Reading an antibody interface on an OB domain-containing protein

The surface this antibody covers combines a short helical stretch, several strands and a loop with exposed hydrophobic side chains, with acidic and basic groups scattered among them. The target is an OB domain-containing protein from Eubacteriales, and the sequence shown may be just one domain of it. The binder is an antibody Fv made of a heavy chain (HC) and a light chain (LC). Every structure and every change in binding described here is a computed prediction, and none is measured.

Target sequence: MGKKGTEGESSNDKSSPKTETVSNEQAVETEVPTEAQIEYTAYTTDEMIDDLEANAMNATDKYKGKYIQVTGKLSNIDAQGSYISLSKEANDFTLLSVQCFIKTDEQKEAIKTMNKGDTITLKGKCTDVGEILGYTLNIDSIG

Starting design: VH: QVQLVQSGAEVKKPGASVKVSCKASGYNFAFYFMHWVRQAPGQGLEWMGYIFPGYGFAKYNEKFRGKATMTSDTSASTAYMELSSLRSDDTAVYYCARQRLPADHLDYWGQGTTVTVSS VL: DIVMTQSPSTLSASVGDRVTITCKASQDIDDFLAWYQQKPGKAPKLLISDADTLQSGVPSRFSGSGSGTEFTLTISSLQPDDFATYFCQQDYYDLKTFGQGTKLEIK

Backbone model:
Amino acid sequence: MGKKGTEGESSNDKSSPKTETVSNEQAVETEVPTEAQIEYTAYTTDEMIDDLEANAMNATDKYKGKYIQVTGKLSNIDAQGSYISLSKEANDFTLLSVQCFIKTDEQKEAIKTMNKGDTITLKGKCTDVGEILGYTLNIDSIG
Amino acid sequence: QVQLVQSGAEVKKPGASVKVSCKASGYNFAFYFMHWVRQAPGQGLEWMGYIFPGYGFAKYNEKFRGKATMTSDTSASTAYMELSSLRSDDTAVYYCARQRLPADHLDYWGQGTTVTVSS
Amino acid sequence: DIVMTQSPSTLSASVGDRVTITCKASQDIDDFLAWYQQKPGKAPKLLISDADTLQSGVPSRFSGSGSGTEFTLTISSLQPDDFATYFCQQDYYDLKTFGQGTKLEIK
Repeated sequence: MGKKGTEGESSNDKSSPKTETVSNEQAVETEVPTEAQIEYTAYTTDEMIDDLEANAMNATDKYKGKYIQVTGKLSNIDAQGSYISLSKEANDFTLLSVQCFIKTDEQKEAIKTMNKGDTITLKGKCTDVGEILGYTLNIDSIG
Repeated sequence: QVQLVQSGAEVKKPGASVKVSCKASGYNFAFYFMHWVRQAPGQGLEWMGYIFPGYGFAKYNEKFRGKATMTSDTSASTAYMELSSLRSDDTAVYYCARQRLPADHLDYWGQGTTVTVSS
Repeated sequence: DIVMTQSPSTLSASVGDRVTITCKASQDIDDFLAWYQQKPGKAPKLLISDADTLQSGVPSRFSGSGSGTEFTLTISSLQPDDFATYFCQQDYYDLKTFGQGTKLEIK
């Protein structure tokens, strides 16, 4: 008998099944949270920046207006709390980045716990693709 | 209250150069793209390019590459556009306009600078 | 380049009329479209961003709609102050282009 199961691996993380968004009734109701279900496509800042350097029109078509989850190196935190910038992890010779705009006080407080050089993952909508500074994104959530 | 105040009208001969200024106030000049748009007499609007003053980088509509040079002075909150080797078909009103991040649209415009090139 | 084509080029109308100006993009630009108003001798003024978002201080009789390749600007009850030239602009790519303009004249 070759397999003595010890714990192997667990099957995983069930972490999060996708929950459908359901419209609540429009009648008077107590404070029931509305669940919104947006599908975010995951990308790294490395691949986004490589795509932009290769062909800005194709990068625009791929990313602009889309809901994405971005993982990359925190390279700048705006001192006035307006945005943070994510850069490539492996190569710092480009000025292109993903500028992620802070929309809530809760986001701002989360960012205060971070340091330049940290790897950050966040979700948001890409609102611009520019050849000079790179991407602009409105943050929906961090983590 | 965002304001963009441009330099006054210019009358030039063909072959000359002109430098138009756009002084910004009411916002942090370094954080916003500044665009230049021209309008020839009786014509529509034509985008010329932009500069990002914080880094001094500019992008040009290819039609104006070599004709226009865009610069800025962040200590004076002023953008500049120089037109070289002027010809009569460079006669137009030249506007500066601010792009607000993250928005892509030109939300505030200067009053325009009329450049007339006549032989 | 994305070509923006407006129609009509000139529109004559009376105070109180409902008017509609259209703008067609040569390719899908999602909702990345702005509308500007320009009065003679003045700079353009941004009226609507993102196809349908009215800018602060713009009267509610202005509205915008559309996505993809076809967009409209509507003035629900024309006022004397509305006689001007109107431009659409795509903001989809970094290189910006404007429609040729629609001149709205008093009838």

Residues are numbered sequentially along each chain, not by an antibody scheme. Each variant is built on the reference, meaning the best design so far, and compared with it.

Q: What happens with HC D104R + LC Y92Q?

A: In the starting design, HC Asp104 forms a salt bridge with target Lys64 while lying against the like-charged Asp128. LC Tyr92 rests on target Thr60 and Lys64, with a hydrogen bond to Asp61 and a backbone hydrogen bond to Lys64. The variant is predicted to bind much more weakly and is dropped. It cannot be placed reliably on the target. Arginine may repel target Lys64, and glutamine may miss the ring's packing, but the two effects cannot be separated.

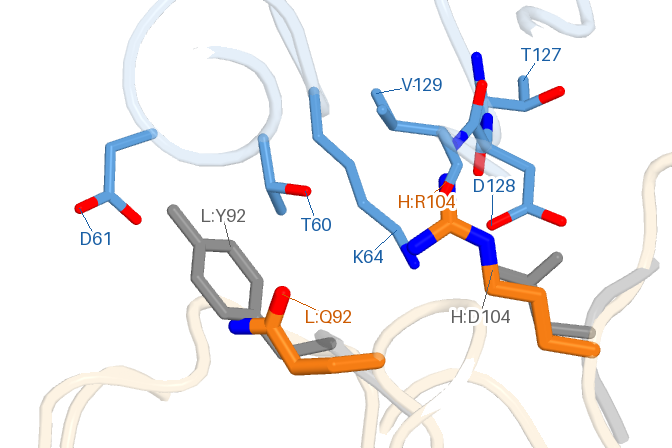
HC D104R + LC Y92Q overlaid on the earlier pose, with old side chains in gray, new ones in orange and target residues, including Thr60, Asp61, Lys64 and Asp128, in blue. Here and below, any dashes link polar atoms that lie close in one sampled model; a bond that most other predictions lack is treated as absent in the text.

Q: How does HC F31Y + HC F52N fare?

A: HC Phe31 in CDR-H1 has no consistent target contact, while HC Phe52 in CDR-H2 leans on target Leu133. The pair is predicted to be very harmful, so the reference stays. No dependable bound structure emerges. A small polar amide facing leucine is the likelier cause, although neither mutation is tested alone.

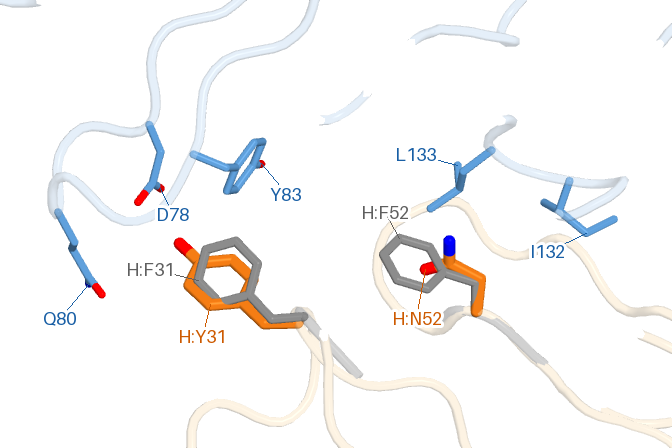
HC F31Y + HC F52N overlaid on the earlier pose, with target Asp78, Gln80, Tyr83, Ile132 and Leu133.

Q: What does LC Y93R do?

A: LC Tyr93 in CDR-L3 lies along the target's helix, touching Met57, Thr60 and Asp61 and hydrogen bonding to the last. With arginine, the design is predicted to bind far more weakly and is set aside. Its placement is uncertain. Arginine could in principle pair with target Asp61, so the result suggests that a flat ring matters more here than an opposite charge.

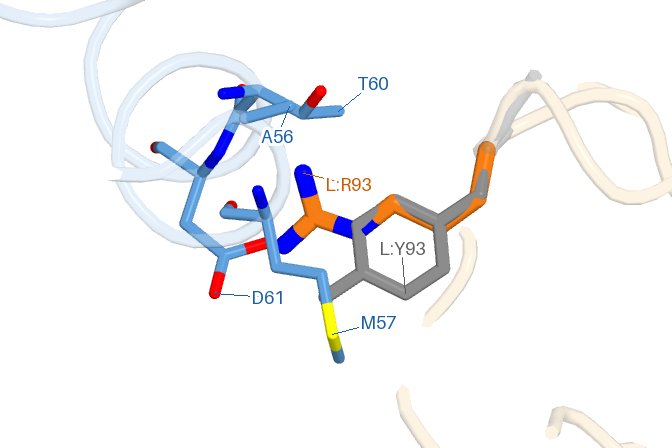
LC Y93R overlaid on the earlier pose, beside target Ala56, Met57, Thr60 and Asp61.

Q: What comes of HC F52Y + HC L101P?

A: HC Phe52 contacts target Leu133, and HC Leu101 in CDR-H3 only grazes target Gln99 and Phe101. This variant is predicted to bind more tightly and becomes the reference. The binder shifts, with HC Tyr52 covering both Ile132 and Leu133 of the target and HC Pro101 also meeting Leu133. LC Asp94 gains a hydrogen bond to the backbone of target Glu131, and HC Asp104 stops pressing against target Asp128, though the charges remain close. Tyrosine preserves the ring that asparagine lacks, and proline may stiffen CDR-H3, but neither can be credited alone.

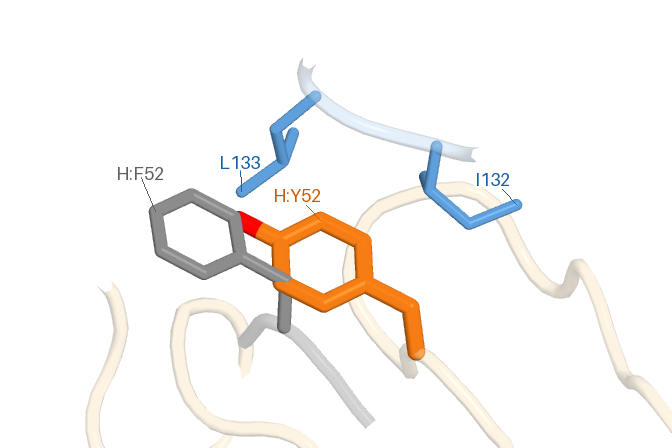
HC F52Y with target Ile132 and Leu133.

Q: What is the effect of HC F33V?

A: HC Phe33 in CDR-H1 sits against target Ile132 and Leu133. The mutation is predicted to be strongly harmful and is not kept. The model finds no convincing arrangement for the complex. Valine is hydrophobic too, but its short, branched side chain probably cannot reach as far toward the loop.

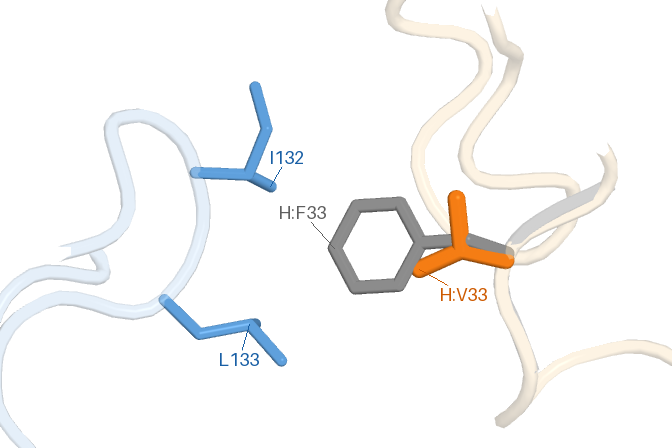
HC F33V overlaid on the earlier pose, next to target Ile132 and Leu133.

Q: How does the design respond to LC F32W?

A: LC Phe32 in CDR-L1 touches target Lys64, Gly65 and Thr127. The variant is predicted to bind much more weakly, leaving the reference unchanged. There is no trustworthy structure to inspect. A ring lying against glycine is close to the target's backbone, which may leave no room for the larger indole.

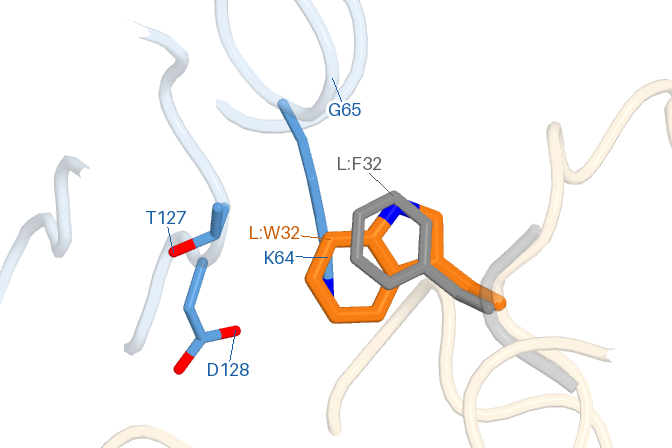
LC F32W overlaid on the earlier pose, with target Lys64, Gly65, Thr127 and Asp128.

Q: What happens with HC D104T?

A: HC Asp104 in CDR-H3 still has its salt bridge to target Lys64 and still sits near target Asp128. Threonine is predicted to be very helpful, and this variant becomes the reference. In a shifted pose, HC Thr104 rests against target Asp128 and hydrogen bonds to target Lys4. HC Pro102 gains a backbone hydrogen bond to target Thr127 while leaving Thr136, and HC Tyr55 moves from target Leu95 to Leu133. LC Asp94 loses its bond to target Glu131.

Relief from repulsion between the acids plausibly outweighs the lost salt bridge. Arginine also removes the negative charge, but it is long and positive and appears only alongside another mutation, so it makes a poor test of this idea.

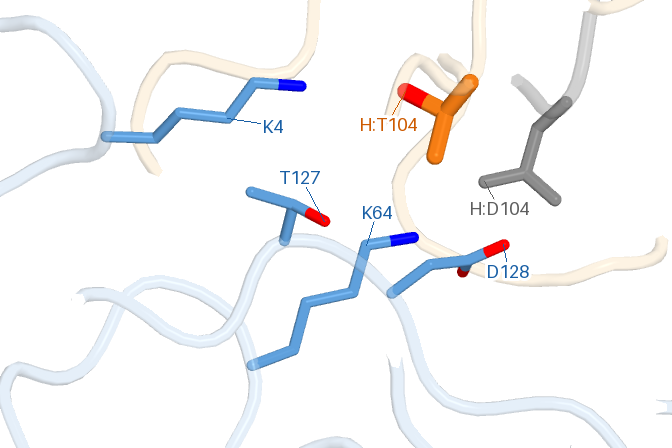
HC D104T among target Lys4, Lys64, Thr127 and Asp128.

Q: What does LC D50I do?

A: In the new reference, LC Asp50 in CDR-L2 lies against target Lys4 and forms a salt bridge with it. The variant is predicted to bind more weakly and is discarded. Isoleucine makes no lasting contact with the target, so the likely cost is a charge pair lost with nothing to replace it.

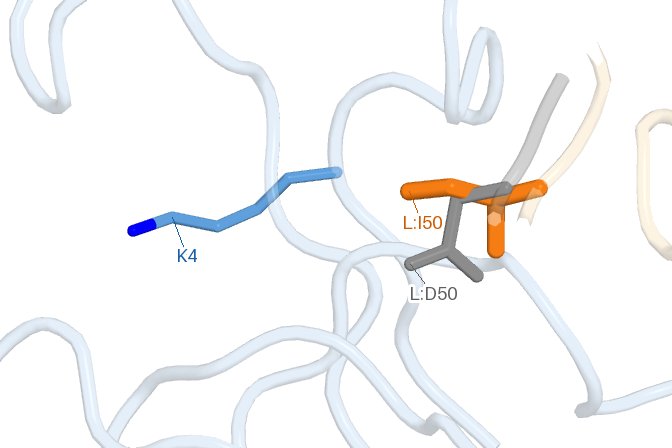
LC D50I and target Lys4.

Q: How does LC Y92H fare?

A: LC Tyr92 in CDR-L3 retains its starting contacts with target Thr60, Asp61 and Lys64. Histidine is predicted to be very harmful, so tyrosine stays. The pose shifts, and LC His92 keeps the packing and backbone hydrogen bond with target Lys64 but loses Thr60 and Asp61. The smaller ring seems unable to span the distance that tyrosine and its hydroxyl cover.

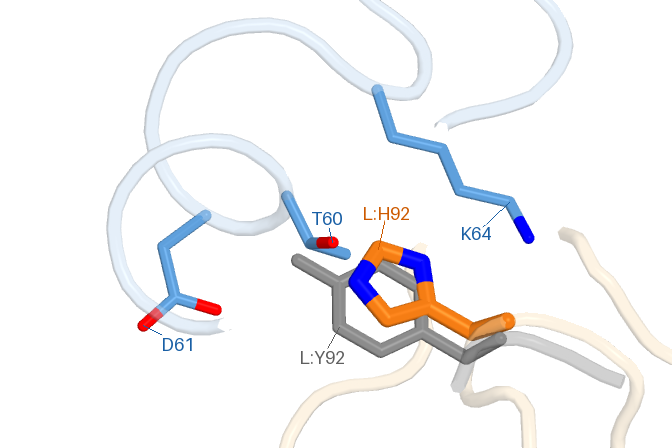
LC Y92H with target Thr60, Asp61 and Lys64.

Q: What comes of LC F32Q?

A: LC Phe32 now contacts target Lys4, Lys64 and Gly65. With glutamine, the binder is predicted to bind far more weakly, and the mutation is dropped. The antibody adopts a different pose in which LC Gln32 merely brushes target Thr127. A flexible amide probably cannot supply the flat surface that helps seat the light chain.

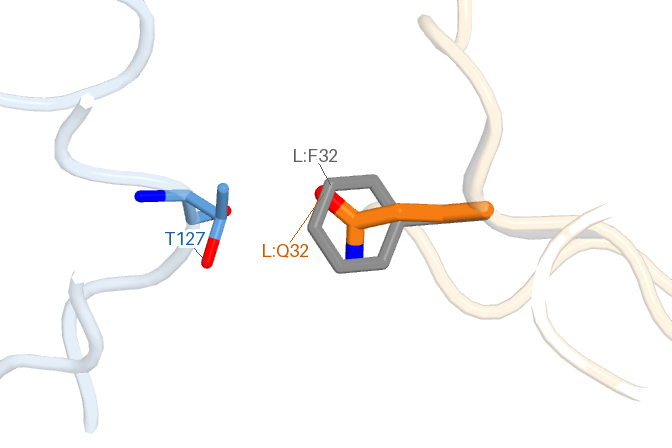
LC F32Q near target Thr127, with the earlier binder overlaid on the new pose.

Q: What does LC F32W do in the current reference?

A: The same mutation now comes with HC Thr104 in place, replacing the ring that touches target Lys4, Lys64 and Gly65. It is again predicted to be strongly harmful and is not adopted. The complex once more has no reliable arrangement. Together with glutamine, this suggests that the site needs both the size and the nonpolar face of phenylalanine.

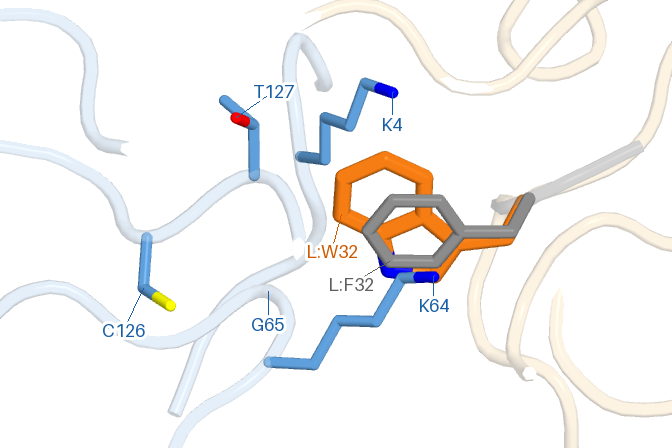
LC F32W overlaid on the earlier pose, with target Lys4, Lys64, Gly65, Cys126 and Thr127.

Q: What is the effect of HC A103E?

A: HC Ala103 in CDR-H3 has no regular partner on the target. Glutamate is predicted to be harmless, with binding about the same, and the reference keeps alanine. The pose shifts, but HC Glu103 finds no stable contact either, which may be why the added charge matters so little.

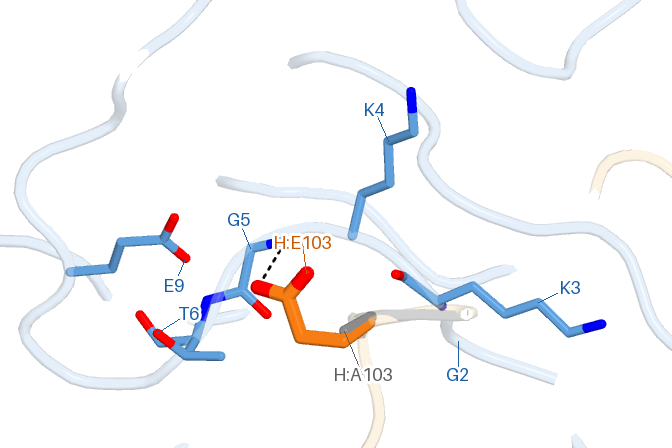
HC A103E with target Gly2 through Thr6 and Glu9, the earlier binder overlaid on the new pose.

Q: How does the design respond to HC P102L?

A: HC Pro102 in CDR-H3 nestles against Phe101 and Thr127 on the target's strands and makes a backbone hydrogen bond to the threonine. The variant is predicted to bind much more weakly, so proline remains. HC Leu102 touches target Gln99 and Phe101 but gives up Thr127. HC Tyr55 slips from target Leu133 back to Leu95, and LC Asp94 comes near the like-charged target Glu131. Proline's rigid ring probably holds the backbone where the hydrogen bond can form.

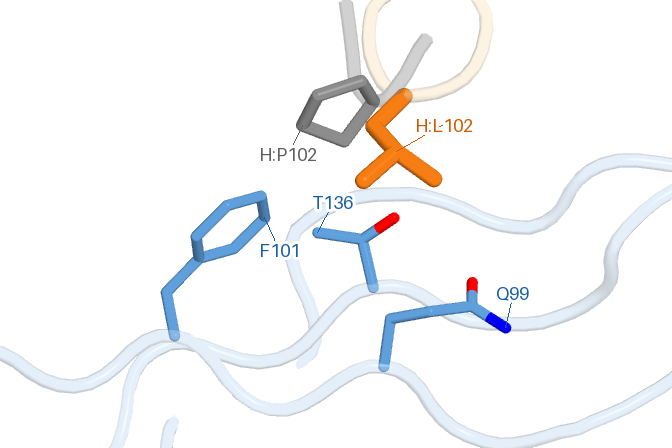
HC P102L with target Gln99, Phe101 and Thr136, the earlier binder overlaid on the new pose.

Q: What happens with HC F57A?

A: HC Phe57 in CDR-H2 leans on target Ile132. Alanine is predicted to be helpful and is carried into the reference. Its methyl group still reaches that isoleucine, and elsewhere HC Gln99 gains a hydrogen bond to target Asp128. The ring appears unnecessary, and removing it may let the heavy chain settle better, though the contacts do not show how.

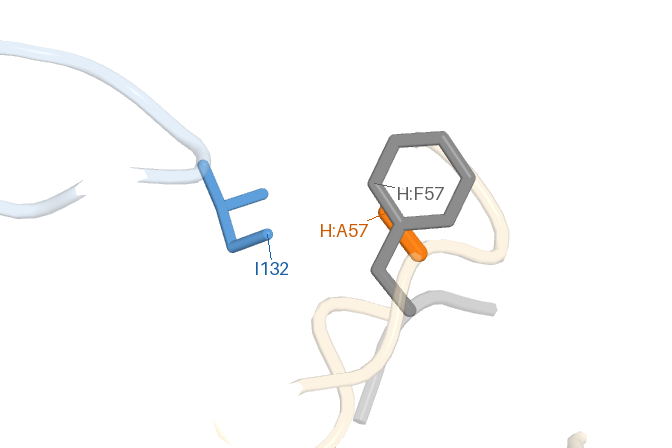
HC F57A beside target Ile132.

Q: What does HC P102Y do?

A: HC Pro102 still contacts target Phe101 and Thr127, with its backbone hydrogen bond intact. Tyrosine is predicted to be very harmful and is not kept. In a shifted pose, it hydrogen bonds to target Gln99 and lies against that residue, Phe101, Leu133 and Thr136, while LC Phe32 picks up target Thr127. However, the backbone bond to Thr127 disappears, as do the contacts of HC Ala57 with target Ile132, HC Gln99 with target Asp128 and HC Pro101 with target Phe101. As with leucine, a larger side chain seems to gain local contacts at the expense of the wider fit.

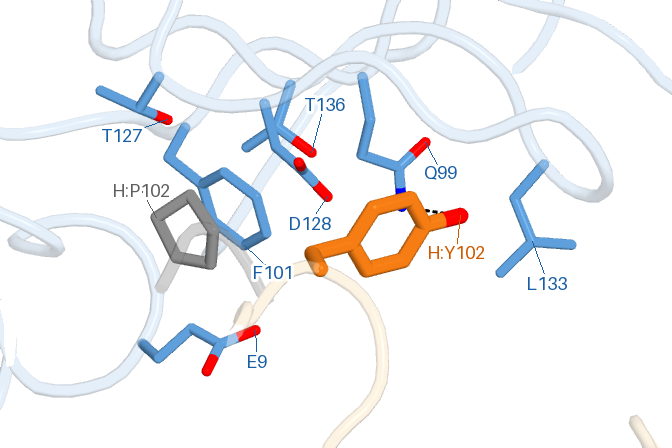
HC P102Y with target residues including Gln99, Phe101, Thr127, Asp128, Leu133 and Thr136.

The best design of the series carries HC F52Y + HC F57A + HC L101P + HC D104T, with the light chain unchanged. It is predicted to bind much more tightly than the starting design, and its interface is modelled with confidence.

Final design: VH: QVQLVQSGAEVKKPGASVKVSCKASGYNFAFYFMHWVRQAPGQGLEWMGYIYPGYGAAKYNEKFRGKATMTSDTSASTAYMELSSLRSDDTAVYYCARQRPPATHLDYWGQGTTVTVSS VL: DIVMTQSPSTLSASVGDRVTITCKASQDIDDFLAWYQQKPGKAPKLLISDADTLQSGVPSRFSGSGSGTEFTLTISSLQPDDFATYFCQQDYYDLKTFGQGTKLEIK

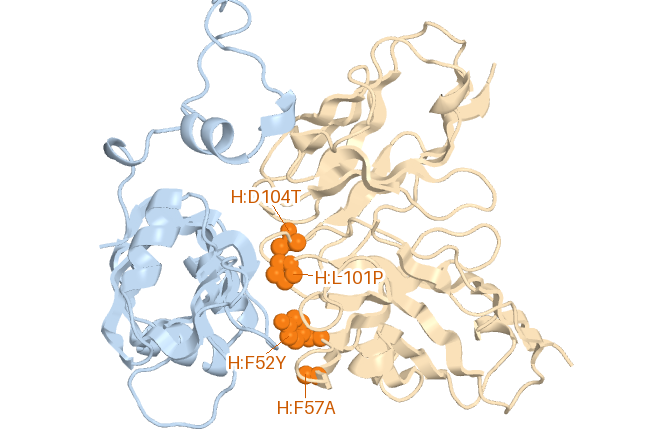
The whole final complex, with the target in pale blue, the binder in pale orange and the side chains that differ from the start as orange spheres.

Around the target's Ile132 and Leu133 loop, the predictions favor an aromatic cover of HC Phe33, Tyr50, Tyr52 and Tyr55, with a small side chain at HC position 57. HC Lys59 pairs with the adjacent target Glu131. The roles of HC Tyr50, Tyr55 and Lys59 rest on modelled contacts alone, since none is mutated.

Over the target's strands, they favor a compact CDR-H3. HC Pro101 and Pro102 meet target Phe101, and HC Pro102 also bonds to target Thr127. Target Asp128 is best faced by neutral polar residues, here HC Gln99 and Thr104, while HC position 103 accepts alanine or glutamate.

Along the target's helix and the neighboring Lys64 and Gly65, they favor LC Phe32, Tyr92 and Tyr93, with both tyrosines hydrogen bonding to target Asp61. Aspartate is preferred to isoleucine at LC position 50, although its salt bridge to target Lys4 is not among the final contacts.

The predictions argue against shrinking HC Phe33, enlarging LC Phe32 or making it polar, replacing LC Tyr92 or Tyr93, putting bulk in place of HC Pro102, and setting an acid beside target Asp128.